The target was Ribonuclease HI from the Stenosarchaea group.

Target sequence: MYIVKINGSATPNPGMRTIEIIVSEKNNIIDEISKDMGSGTCHEAEYLALIEGLKLAIACELTDSDIVFQSDNQLVVFQVNGMYQVSKDTLKPLNTEARELLSNFQSARVEWVPKKRIFKATVIKDLEYMEPPASCA

Starting binder: MDEILELYRLLVATGNPAYLQRMRELIAAGAYTYAEARRVLRAMRRYRSKRARRMRGMFAYLIDFYFPEESQ

Predicted complex (target, then binder):
């Protein structure tokens, strides 16, 4: 079973959107990536993190595997799962893209988890200025 | 032998994710141009196991992730 932990933040919100993606097989971290994604909101950043996590999983040929995408952003998780309607025009195309990417998977799940369980800051070269992801609630 | 290709060979042989993480670090640091990274990606195709395919896919993703304009 694969777990993809995603986090998107904008601090200040709105501001520079930063994403983090951590891919694990069982309890073993395979890799972690992070990147600035330009200006926007924390909800946009979380969607971008999910979208990039989905693209990564497709590229690694994980569409037929048991895979879970974990987020601490309840709004994004519930919108992607169809439990909330998407009213913000800036989030609609992101929701559409995430759901289209998810359609490639046999049994992927997108689930909400508490921030304490999902968040992991990894110090990478010149990332000492990188702030911890924050809840966008 | 190319440094990333050697790391990839060890990754495929051992399954140790530390080799993949080092490959990513080299790309993120700008040690390779887009063209050089793509050339190494092509050389990875000689490896045919399931692990080789998945890790090659991961590397292709990392190239596009760190070279978004070139990957258009």
């Amino acid at each position: 079973m694969y777990i993809v932990k995603i986090n998107g933040s904008a601090t200040p919100n709105p501001g520079m959107r930063t994403i983090e993606i951590i891919v694990s097989e069982k309890n073993n971290i395979i890799d972690e990536i992070s990147k600035d994604m330009g200006s926007g909101t924390c909800h946009e950043a979380e969607y971008l993190a999910l979208i990039e996590g989905l693209k990564l999983a497709i590229a690694c040929e994980l569409t037929d595997s048991d895979i879970v995408f974990q987020s601490d952003n309840q709004l994004v998780v519930f919108q992607v799962n169809g439990m909330y309607q998407v009213s913000k025009d800036t989030l609609k195309p992101l929701n559409t893209e995430a759901r289209e990417l998810l359609s490639n998977f046999q049994s992927a799940r997108v689930e909400w988890v508490p921030k304490k369980r999902i968040f992991k800051a990894t110090v990478i070269k010149d990332l000492e200025y990188m702030e911890p992801p924050a809840s966008c609630a | 032998m190319d440094e990333i290709l050697e790391l990839y060979r060890l990754l495929v042989a051992t399954g140790n994710p530390a080799y993949l993480q080092r490959m990513r670090e080299l790309i993120a640091a700008g040690a390779y141009t887009y063209a050089e990274a793509r050339r190494v990606l092509r050389a990875m195709r000689r490896y045919r196991s399931k692990r080789a395919r998945r890790m090659r896919g991961m590397f292709a993703y990392l190239i596009d992730f760190y070279f978004p304009e070139e990957s258009q």

All structures and binding effects here are model predictions, and experiments might show otherwise.

## Variant 1: Leu20Met and Arg53Tyr

Binder Leu20 only grazed target Ile30 and Asp31, while Arg53 formed a salt bridge with target Glu61. Modeling suggested that, with both substitutions, the binder lost much of its affinity. Met20 rested against Asp31, but Tyr53 found no lasting partner, and binder Gln21 lost its hydrogen bond to the target's Ile30 backbone. The broken salt bridge was a plausible cause, though neither substitution was tested alone.

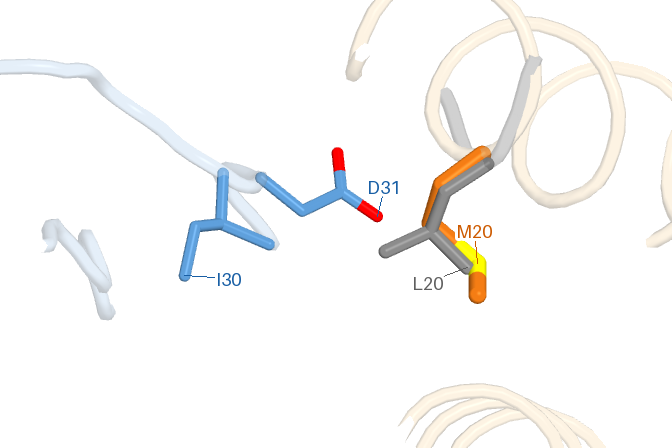
Leu20Met beside target Ile30 and Asp31, with the old side chain gray, the new one orange and target residues blue. Here and below, any dashes link polar atoms that lie close in one sampled model; some don't hold up in repeat predictions, and the text doesn't count them.

## Variant 2: Leu11Val

Leu11, in the binder's first helix, had no persistent contact with the target. The variant was predicted to be a much weaker binder than the incumbent, still the starting design. Val11 made no lasting contact either, so the contacts offered no explanation. Valine's poorer fit to helices may have unsettled the binder's fold.

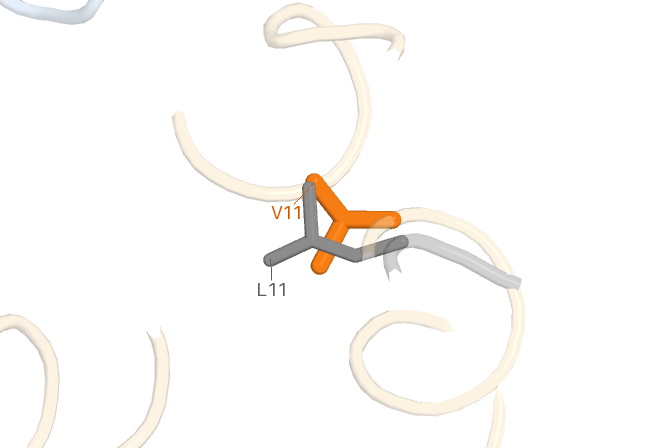
Leu11Val, with no target residue near enough to draw.

## Variant 3: Arg24His, Tyr61His and Phe65His

Binder Arg24 lay along target strand residues Asp31 to Ile33, forming a salt bridge with Asp31 and a hydrogen bond to the Glu32 backbone. Binder Tyr61 touched target Ile33, Lys55 and Leu56 and hydrogen-bonded to Glu52. Binder Phe65 contacted target Ile19, Ile33, Ser34, Lys35 and Glu52.

The predicted verdict was that binding worsened sharply, and the binder could not be placed reliably. Histidine probably supplied too little positive charge and hydrophobic surface.

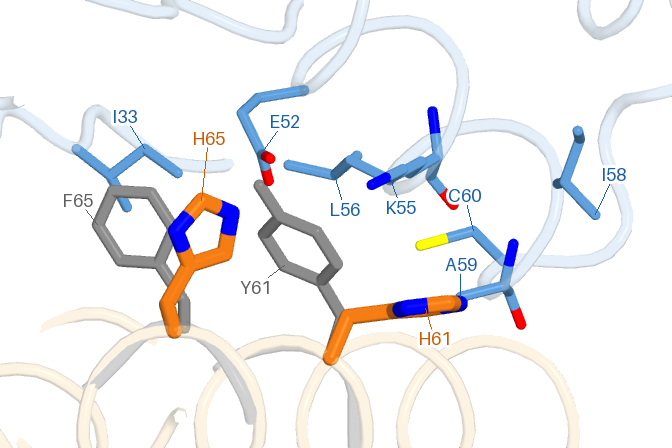
Tyr61His and Phe65His, overlaid on the incumbent's pose, near target Ile33, Glu52, Lys55 and Leu56.

## Variant 4: Arg54Glu and Tyr61Asn

Binder Arg54 hydrogen-bonded to target Tyr2 and Ser65 and touched target Leu62, while Tyr61 lay between the target's Ile33 strand and Leu56 helix. The expected effect on affinity was severely detrimental. No dependable pose emerged. Glutamate may have been repelled by nearby target Glu25 and Glu61, and asparagine was probably too small to replace the ring.

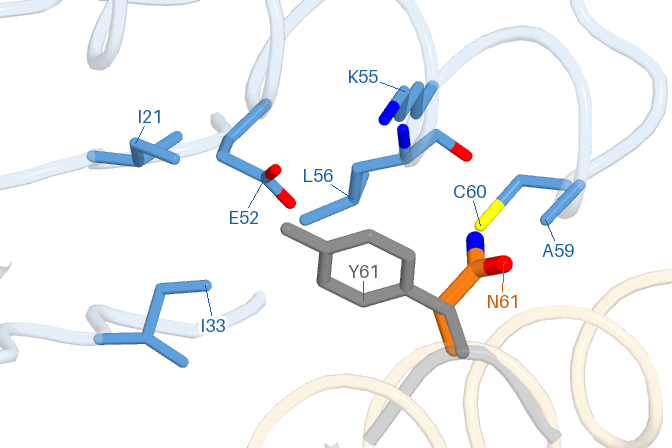
Tyr61Asn, overlaid on the incumbent's pose, near target Ile21, Ile33, Glu52 and Leu56.

## Variant 5: Met58Leu

Binder Met58 touched target Asp31, Leu56 and Cys60. In short, much worse binding was likely. Leu58 kept Leu56 and Cys60 but no longer reached Asp31, and binder Leu20 settled against target Ile30. Hydrophobicity alone seemed insufficient here, perhaps because the site needed methionine's longer, flexible chain.

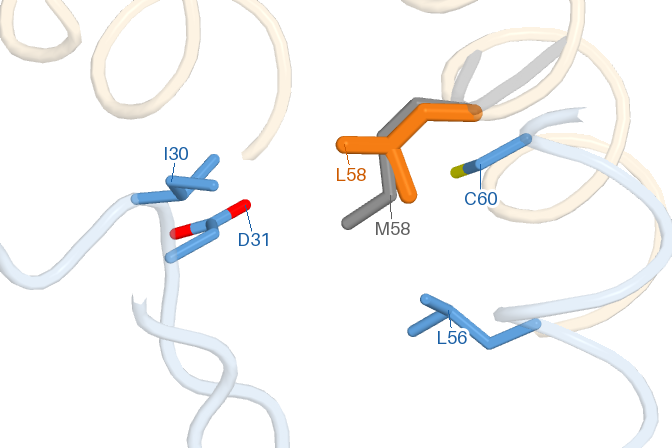
Met58Leu among target Ile30, Asp31, Leu56 and Cys60.

## Variant 6: Arg24Gln, Tyr61Gln and Phe65Leu

Binder Arg24 paired with target Asp31, and the Tyr61 and Phe65 rings both met target Ile33. The predicted effect on binding, judged against the incumbent, was a large reduction. The binder's position became uncertain, plausibly because a charge and both rings disappeared together.

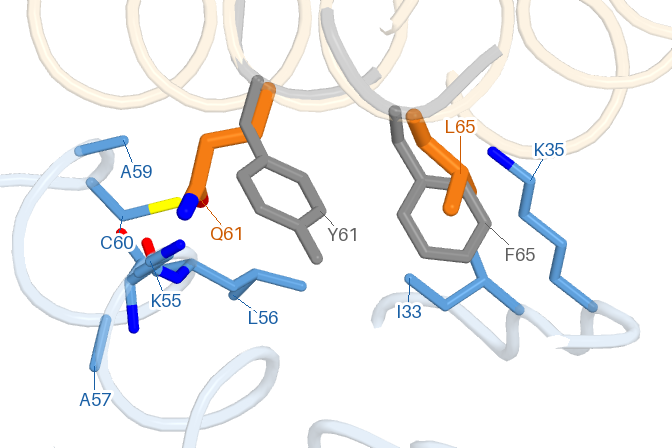
Tyr61Gln and Phe65Leu, overlaid on the incumbent's pose, near target Ile33, Lys35, Lys55 and Leu56.

## Variant 7: Gln21Asn, Arg24Lys and Arg54Lys

Binder Gln21 hydrogen-bonded to the target's Ile30 backbone and touched Asp31. Arg24 held target Asp31 and Glu32, and Arg54 held target Tyr2 and Ser65. Modeling suggested a steep loss of affinity.

The pose shifted, and Asn21 fell out of steady contact. Lys24 kept the salt bridge and backbone hydrogen bond but lost the close packing along the strand, while Lys54 kept Tyr2 but lost Ser65. Reach and hydrogen-bond geometry apparently mattered alongside charge.

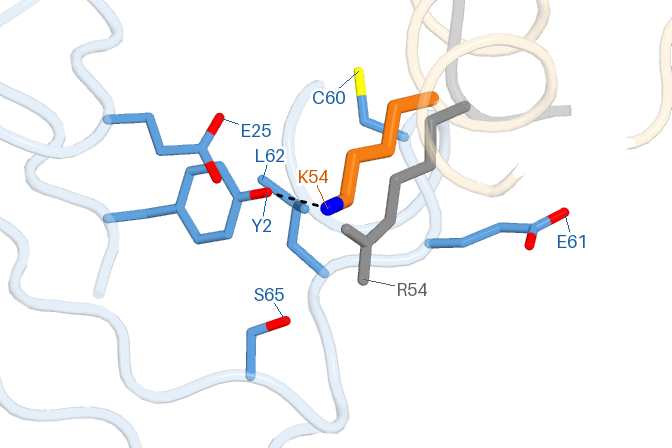
Arg54Lys near target Tyr2, Leu62 and Ser65.

## Variant 8: Pro17Lys, Met58Tyr and Phe65Tyr

Binder Pro17 touched target Ile30, Met58 met target Leu56 and Cys60, and Phe65 lay against target Ile19 and the Ile33 strand. The variant was predicted to bind far more weakly than the incumbent. It had no trustworthy pose. Crowding at position 58 or a buried hydroxyl at 65 were possible causes, but could not be separated from the lysine's effect.

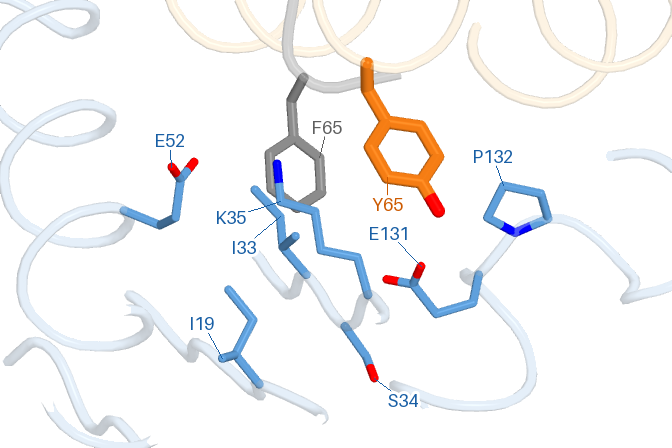
Phe65Tyr near target Ile19, Ile33, Ser34, Lys35 and Glu52.

## Variant 9: Arg54Tyr and Tyr61Phe

Binder Arg54 hydrogen-bonded to target Tyr2 and Ser65, and Tyr61 to target Glu52. The computed verdict was that binding improved, and this variant became the incumbent.

Those hydrogen bonds disappeared. Tyr54 instead nestled against target Tyr2, Cys60 and Leu62, and Phe61 against target Glu52, Lys55 and Leu56. Binder Leu62 gained contact with target Ile33, while Met58 left Asp31. Nonpolar packing may have outweighed the lost bonds, but neither substitution could be credited alone.

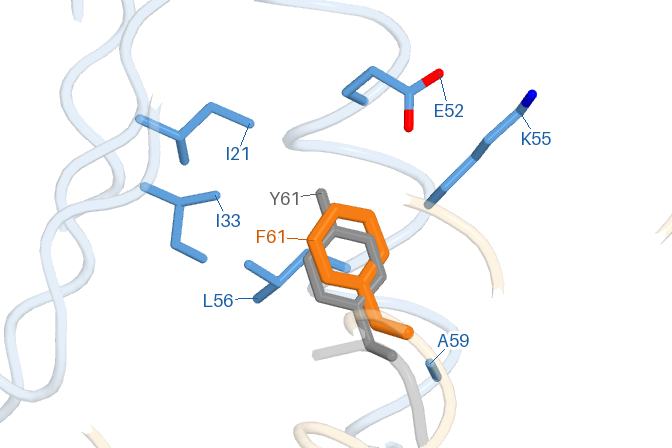
Tyr61Phe near target Ile33, Glu52, Lys55 and Leu56.

## Variant 10: Phe61Trp

Binder Phe61 lay against the target helix at Glu52, Lys55 and Leu56. The expected effect on affinity was strongly detrimental. No reliable pose remained to explain it, though the larger ring may have fitted poorly with the binder residues then surrounding it.

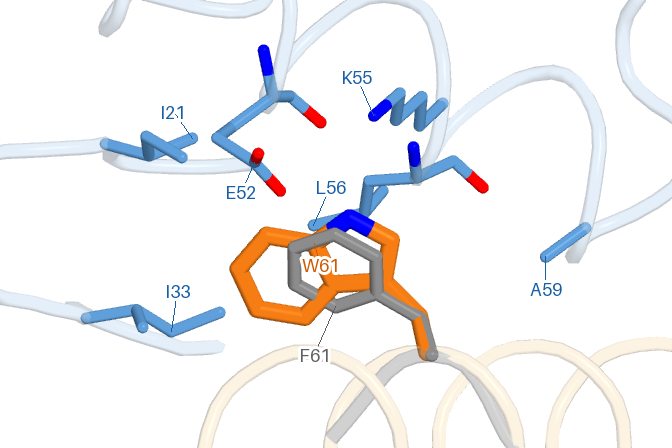
Phe61Trp, overlaid on the incumbent's pose, near target Ile21, Ile33, Glu52 and Leu56.

## Variant 11: Arg24Asp, Met58Ala and Phe61Trp

Binder Arg24 paired with target Asp31, Met58 touched target Val23, Leu56 and Cys60, and Phe61 also met Leu56. In brief, the prediction was far worse binding, with no clear placement. Aspartate would face a like charge and alanine would leave a gap, but Phe61Trp alone had already produced such a loss.

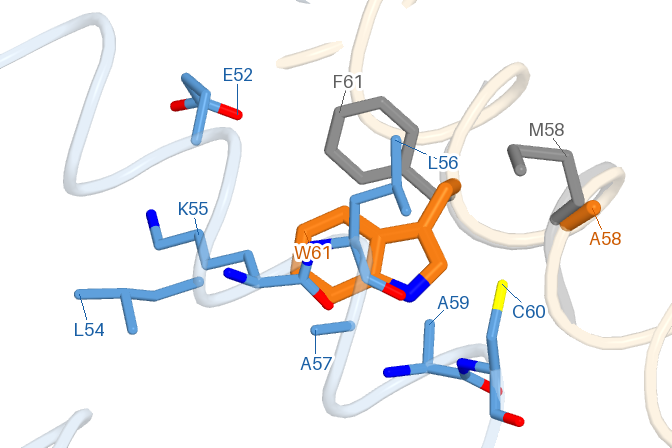
Phe61Trp and Met58Ala, overlaid on the incumbent's pose, near target Glu52, Lys55, Leu56 and Cys60.

## Variant 12: Ala43Arg, Tyr54Arg and Phe61Leu

Binder Ala43 had no lasting target contact, Tyr54 touched target Tyr2, Cys60 and Leu62, and Phe61 lay on the target's Leu56 helix. Against the incumbent, the modeled effect was a large reduction in binding, and the pose was unresolved. Since the starting design had accommodated Arg54, the lost ring at 61 or the new charge at 43 seemed likelier causes.

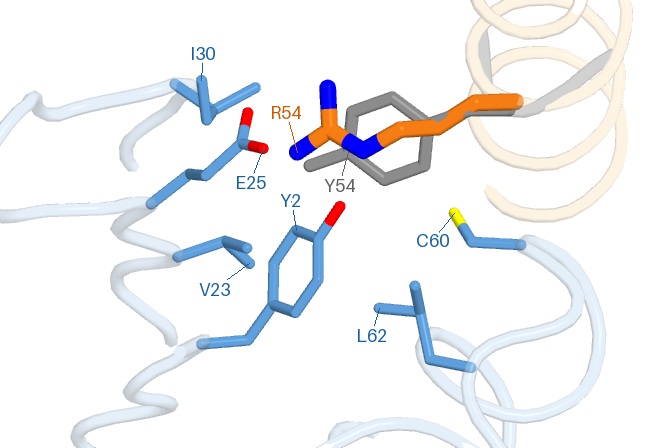
Tyr54Arg, overlaid on the incumbent's pose, near target Tyr2, Glu25, Cys60 and Leu62.

## Variant 13: Pro17Tyr

Pro17, near the start of the binder's second helix, touched target Ile30. Modeling suggested that the binder lost much of its affinity. With no credible pose, contacts could not explain this. Proline's rigidity may have helped position the helix in this background.

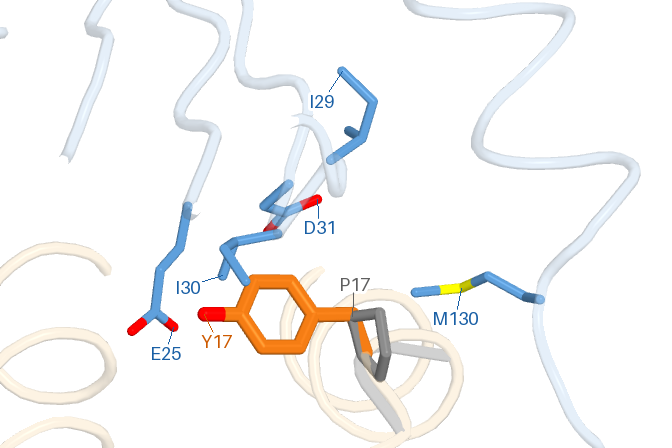
Pro17Tyr, overlaid on the incumbent's pose, near target Glu25, Ile29, Ile30 and Asp31.

## Variant 14: Arg24Phe

Binder Arg24 touched target Ile33, formed the Asp31 salt bridge and hydrogen-bonded to the Glu32 backbone. The variant was predicted to be a far weaker binder than the incumbent and could not be placed with confidence. Phenylalanine could supply neither polar interaction, so this lone substitution suggested that the acidic strand depended on arginine.

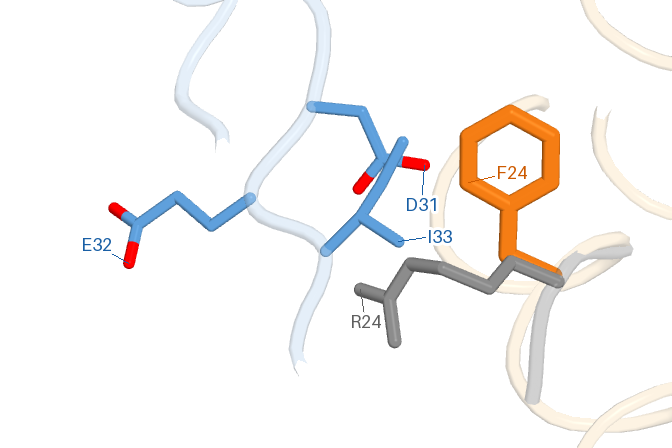
Arg24Phe, overlaid on the incumbent's pose, beside target Asp31, Glu32 and Ile33.

## Variant 15: Arg53Lys and Tyr66Ile

Binder Arg53 paired with target Glu61, and Tyr66 leaned on target Lys35. The predicted verdict was that binding worsened greatly. The pose was uncertain even though the charge was conserved. Lysine may have bridged less well, or isoleucine may have covered Lys35 less well.

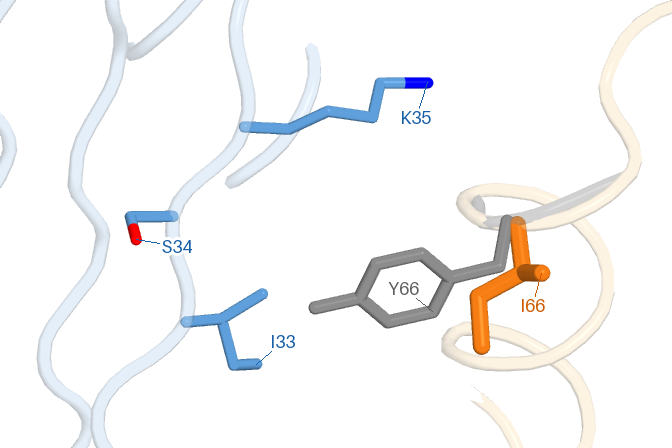
Tyr66Ile, overlaid on the incumbent's pose, near target Ile33, Ser34 and Lys35.

## Variant 16: Pro17Tyr, Phe61Trp and Leu62Tyr

Binder Pro17 touched target Ile30, Phe61 met target Glu52, Lys55 and Leu56, and binder Leu62 touched target Ile33. The expected effect on affinity was beneficial, and all three substitutions entered the incumbent.

Tyr17 kept Ile30 and hydrogen-bonded to target Glu25. Trp61 kept the helix contacts, reached target Ile21 and Ile33, and hydrogen-bonded to Glu52. Tyr62 left Ile33 and hydrogen-bonded to target Asp31.

Pro17Tyr and Phe61Trp had each been predicted to do great harm alone, so their effects depended on context. Tyr62 may have freed room at Ile33 for the tryptophan, though Leu62Tyr was never isolated.

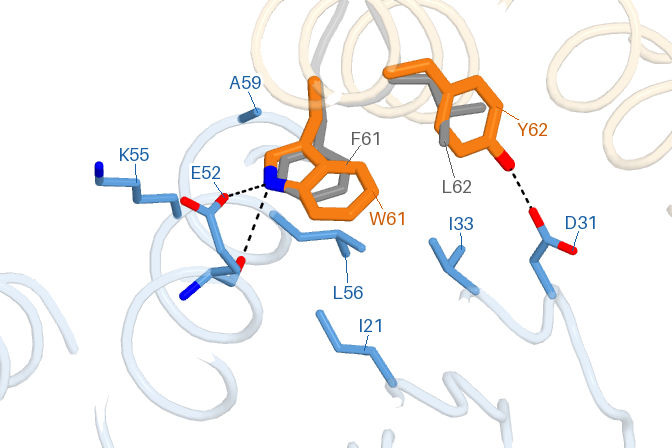
Phe61Trp and Leu62Tyr among target Ile21, Asp31, Ile33, Glu52 and Leu56.

## Variant 17: Tyr17Met, Arg24Glu and Tyr66Phe

Binder Tyr17 held target Glu25 and Ile30, Arg24 paired with target Asp31, and Tyr66 touched target Lys35. Put simply, much worse binding was likely, and no convincing pose emerged. Placing glutamate opposite Asp31 was the most obvious suspect, although both tyrosine hydroxyls were removed too.

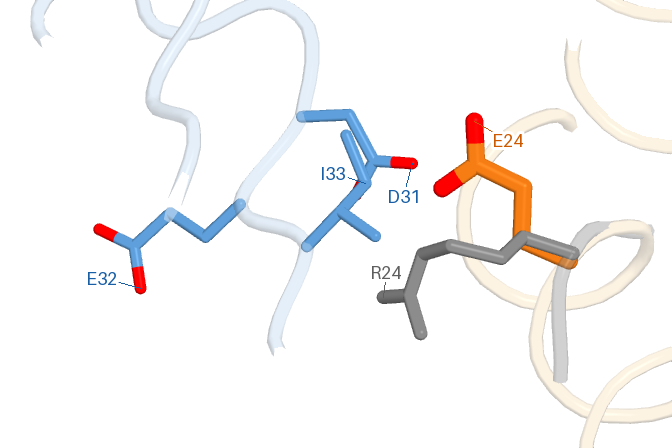
Arg24Glu, overlaid on the incumbent's pose, beside target Asp31, Glu32 and Ile33.

## Variant 18: Tyr54Arg

Binder Tyr54 now lay against target Tyr2, Ile30 and Cys60. Judged against the incumbent, the predicted effect on binding was an improvement, and the substitution was carried forward. Arg54 regained its original hydrogen bonds to target Tyr2 and Ser65 and its contact with target Leu62. These bonds probably outweighed the ring's packing in this background, which cautioned against crediting Tyr54 for the gain in variant 9.

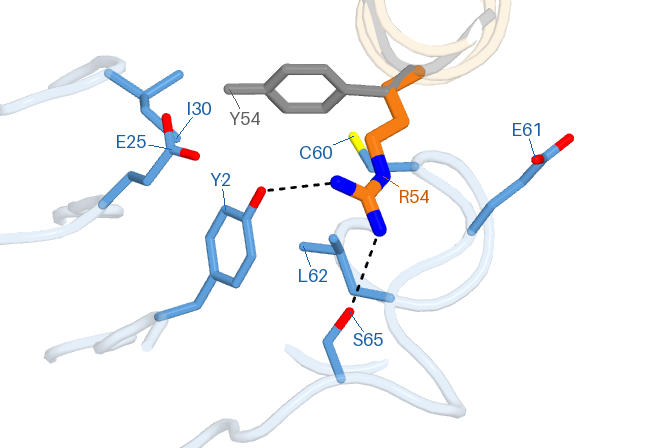
Tyr54Arg near target Tyr2, Ile30, Cys60, Leu62 and Ser65.

## Variant 19: Tyr17Phe and Trp61Tyr

Binder Tyr17 hydrogen-bonded to target Glu25, and Trp61 spanned target Ile21, Ile33 and the Leu56 helix. Modeling suggested that the binder lost affinity. Phe17 touched target Asn28 and Ile30 but could not bond to Glu25. Tyr61 kept the Glu52 hydrogen bonds but no longer reached Ile21. Either loss could have accounted for the decline.

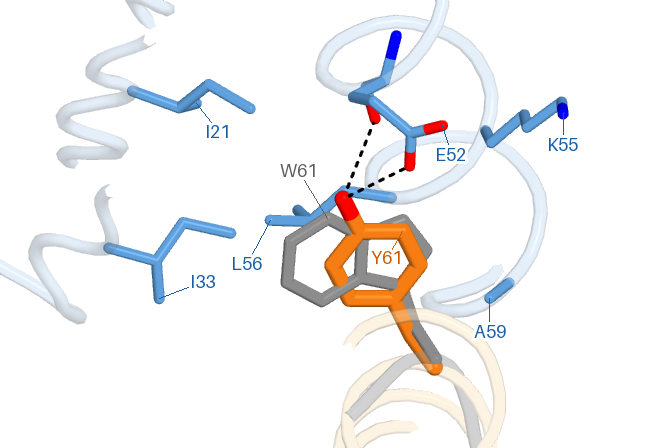
Trp61Tyr near target Ile21, Ile33, Glu52, Lys55 and Leu56.

## What the predictions favored

The best design was variant 18, which differed from the start by Pro17Tyr, Tyr61Trp and Leu62Tyr. It was predicted to bind far better, with a confidently modeled interface.

Final binder: MDEILELYRLLVATGNYAYLQRMRELIAAGAYTYAEARRVLRAMRRYRSKRARRMRGMFAWYIDFYFPEESQ

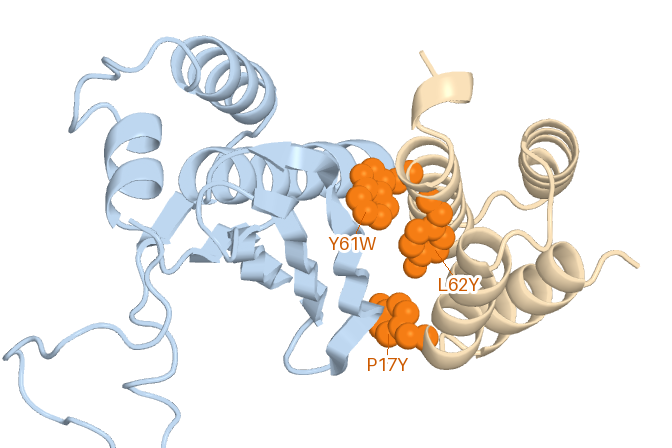
The final complex, with the target pale blue, the binder pale orange and side chains changed from the start as orange spheres.

The predictions favored a hydrophobic center on the binder's fourth helix. Flexible Met58 met target Leu56 and Cys60, and Phe65 covered target Ile19, Ile33 and Lys35. Position 61 appeared to need a large aromatic ring, with tryptophan reaching Ile21 and bonding to Glu52, but favored only alongside Tyr17 and Tyr62.

Around that center, the models preferred long side chains that donate hydrogen bonds. Binder Arg24 and Tyr62 engaged target Asp31, Tyr17 engaged Glu25, and Gln21 the Ile30 backbone. Arg53 paired with target Glu61, and Arg54 with target Tyr2 and Ser65.

The predictions argued most directly against phenylalanine at binder position 24, leucine at 58 and valine at the noncontacting position 11. Combined substitutions also counted against acidic residues at 24 or 54, lysine in place of the interface arginines, and smaller or more polar residues at 61 and 65.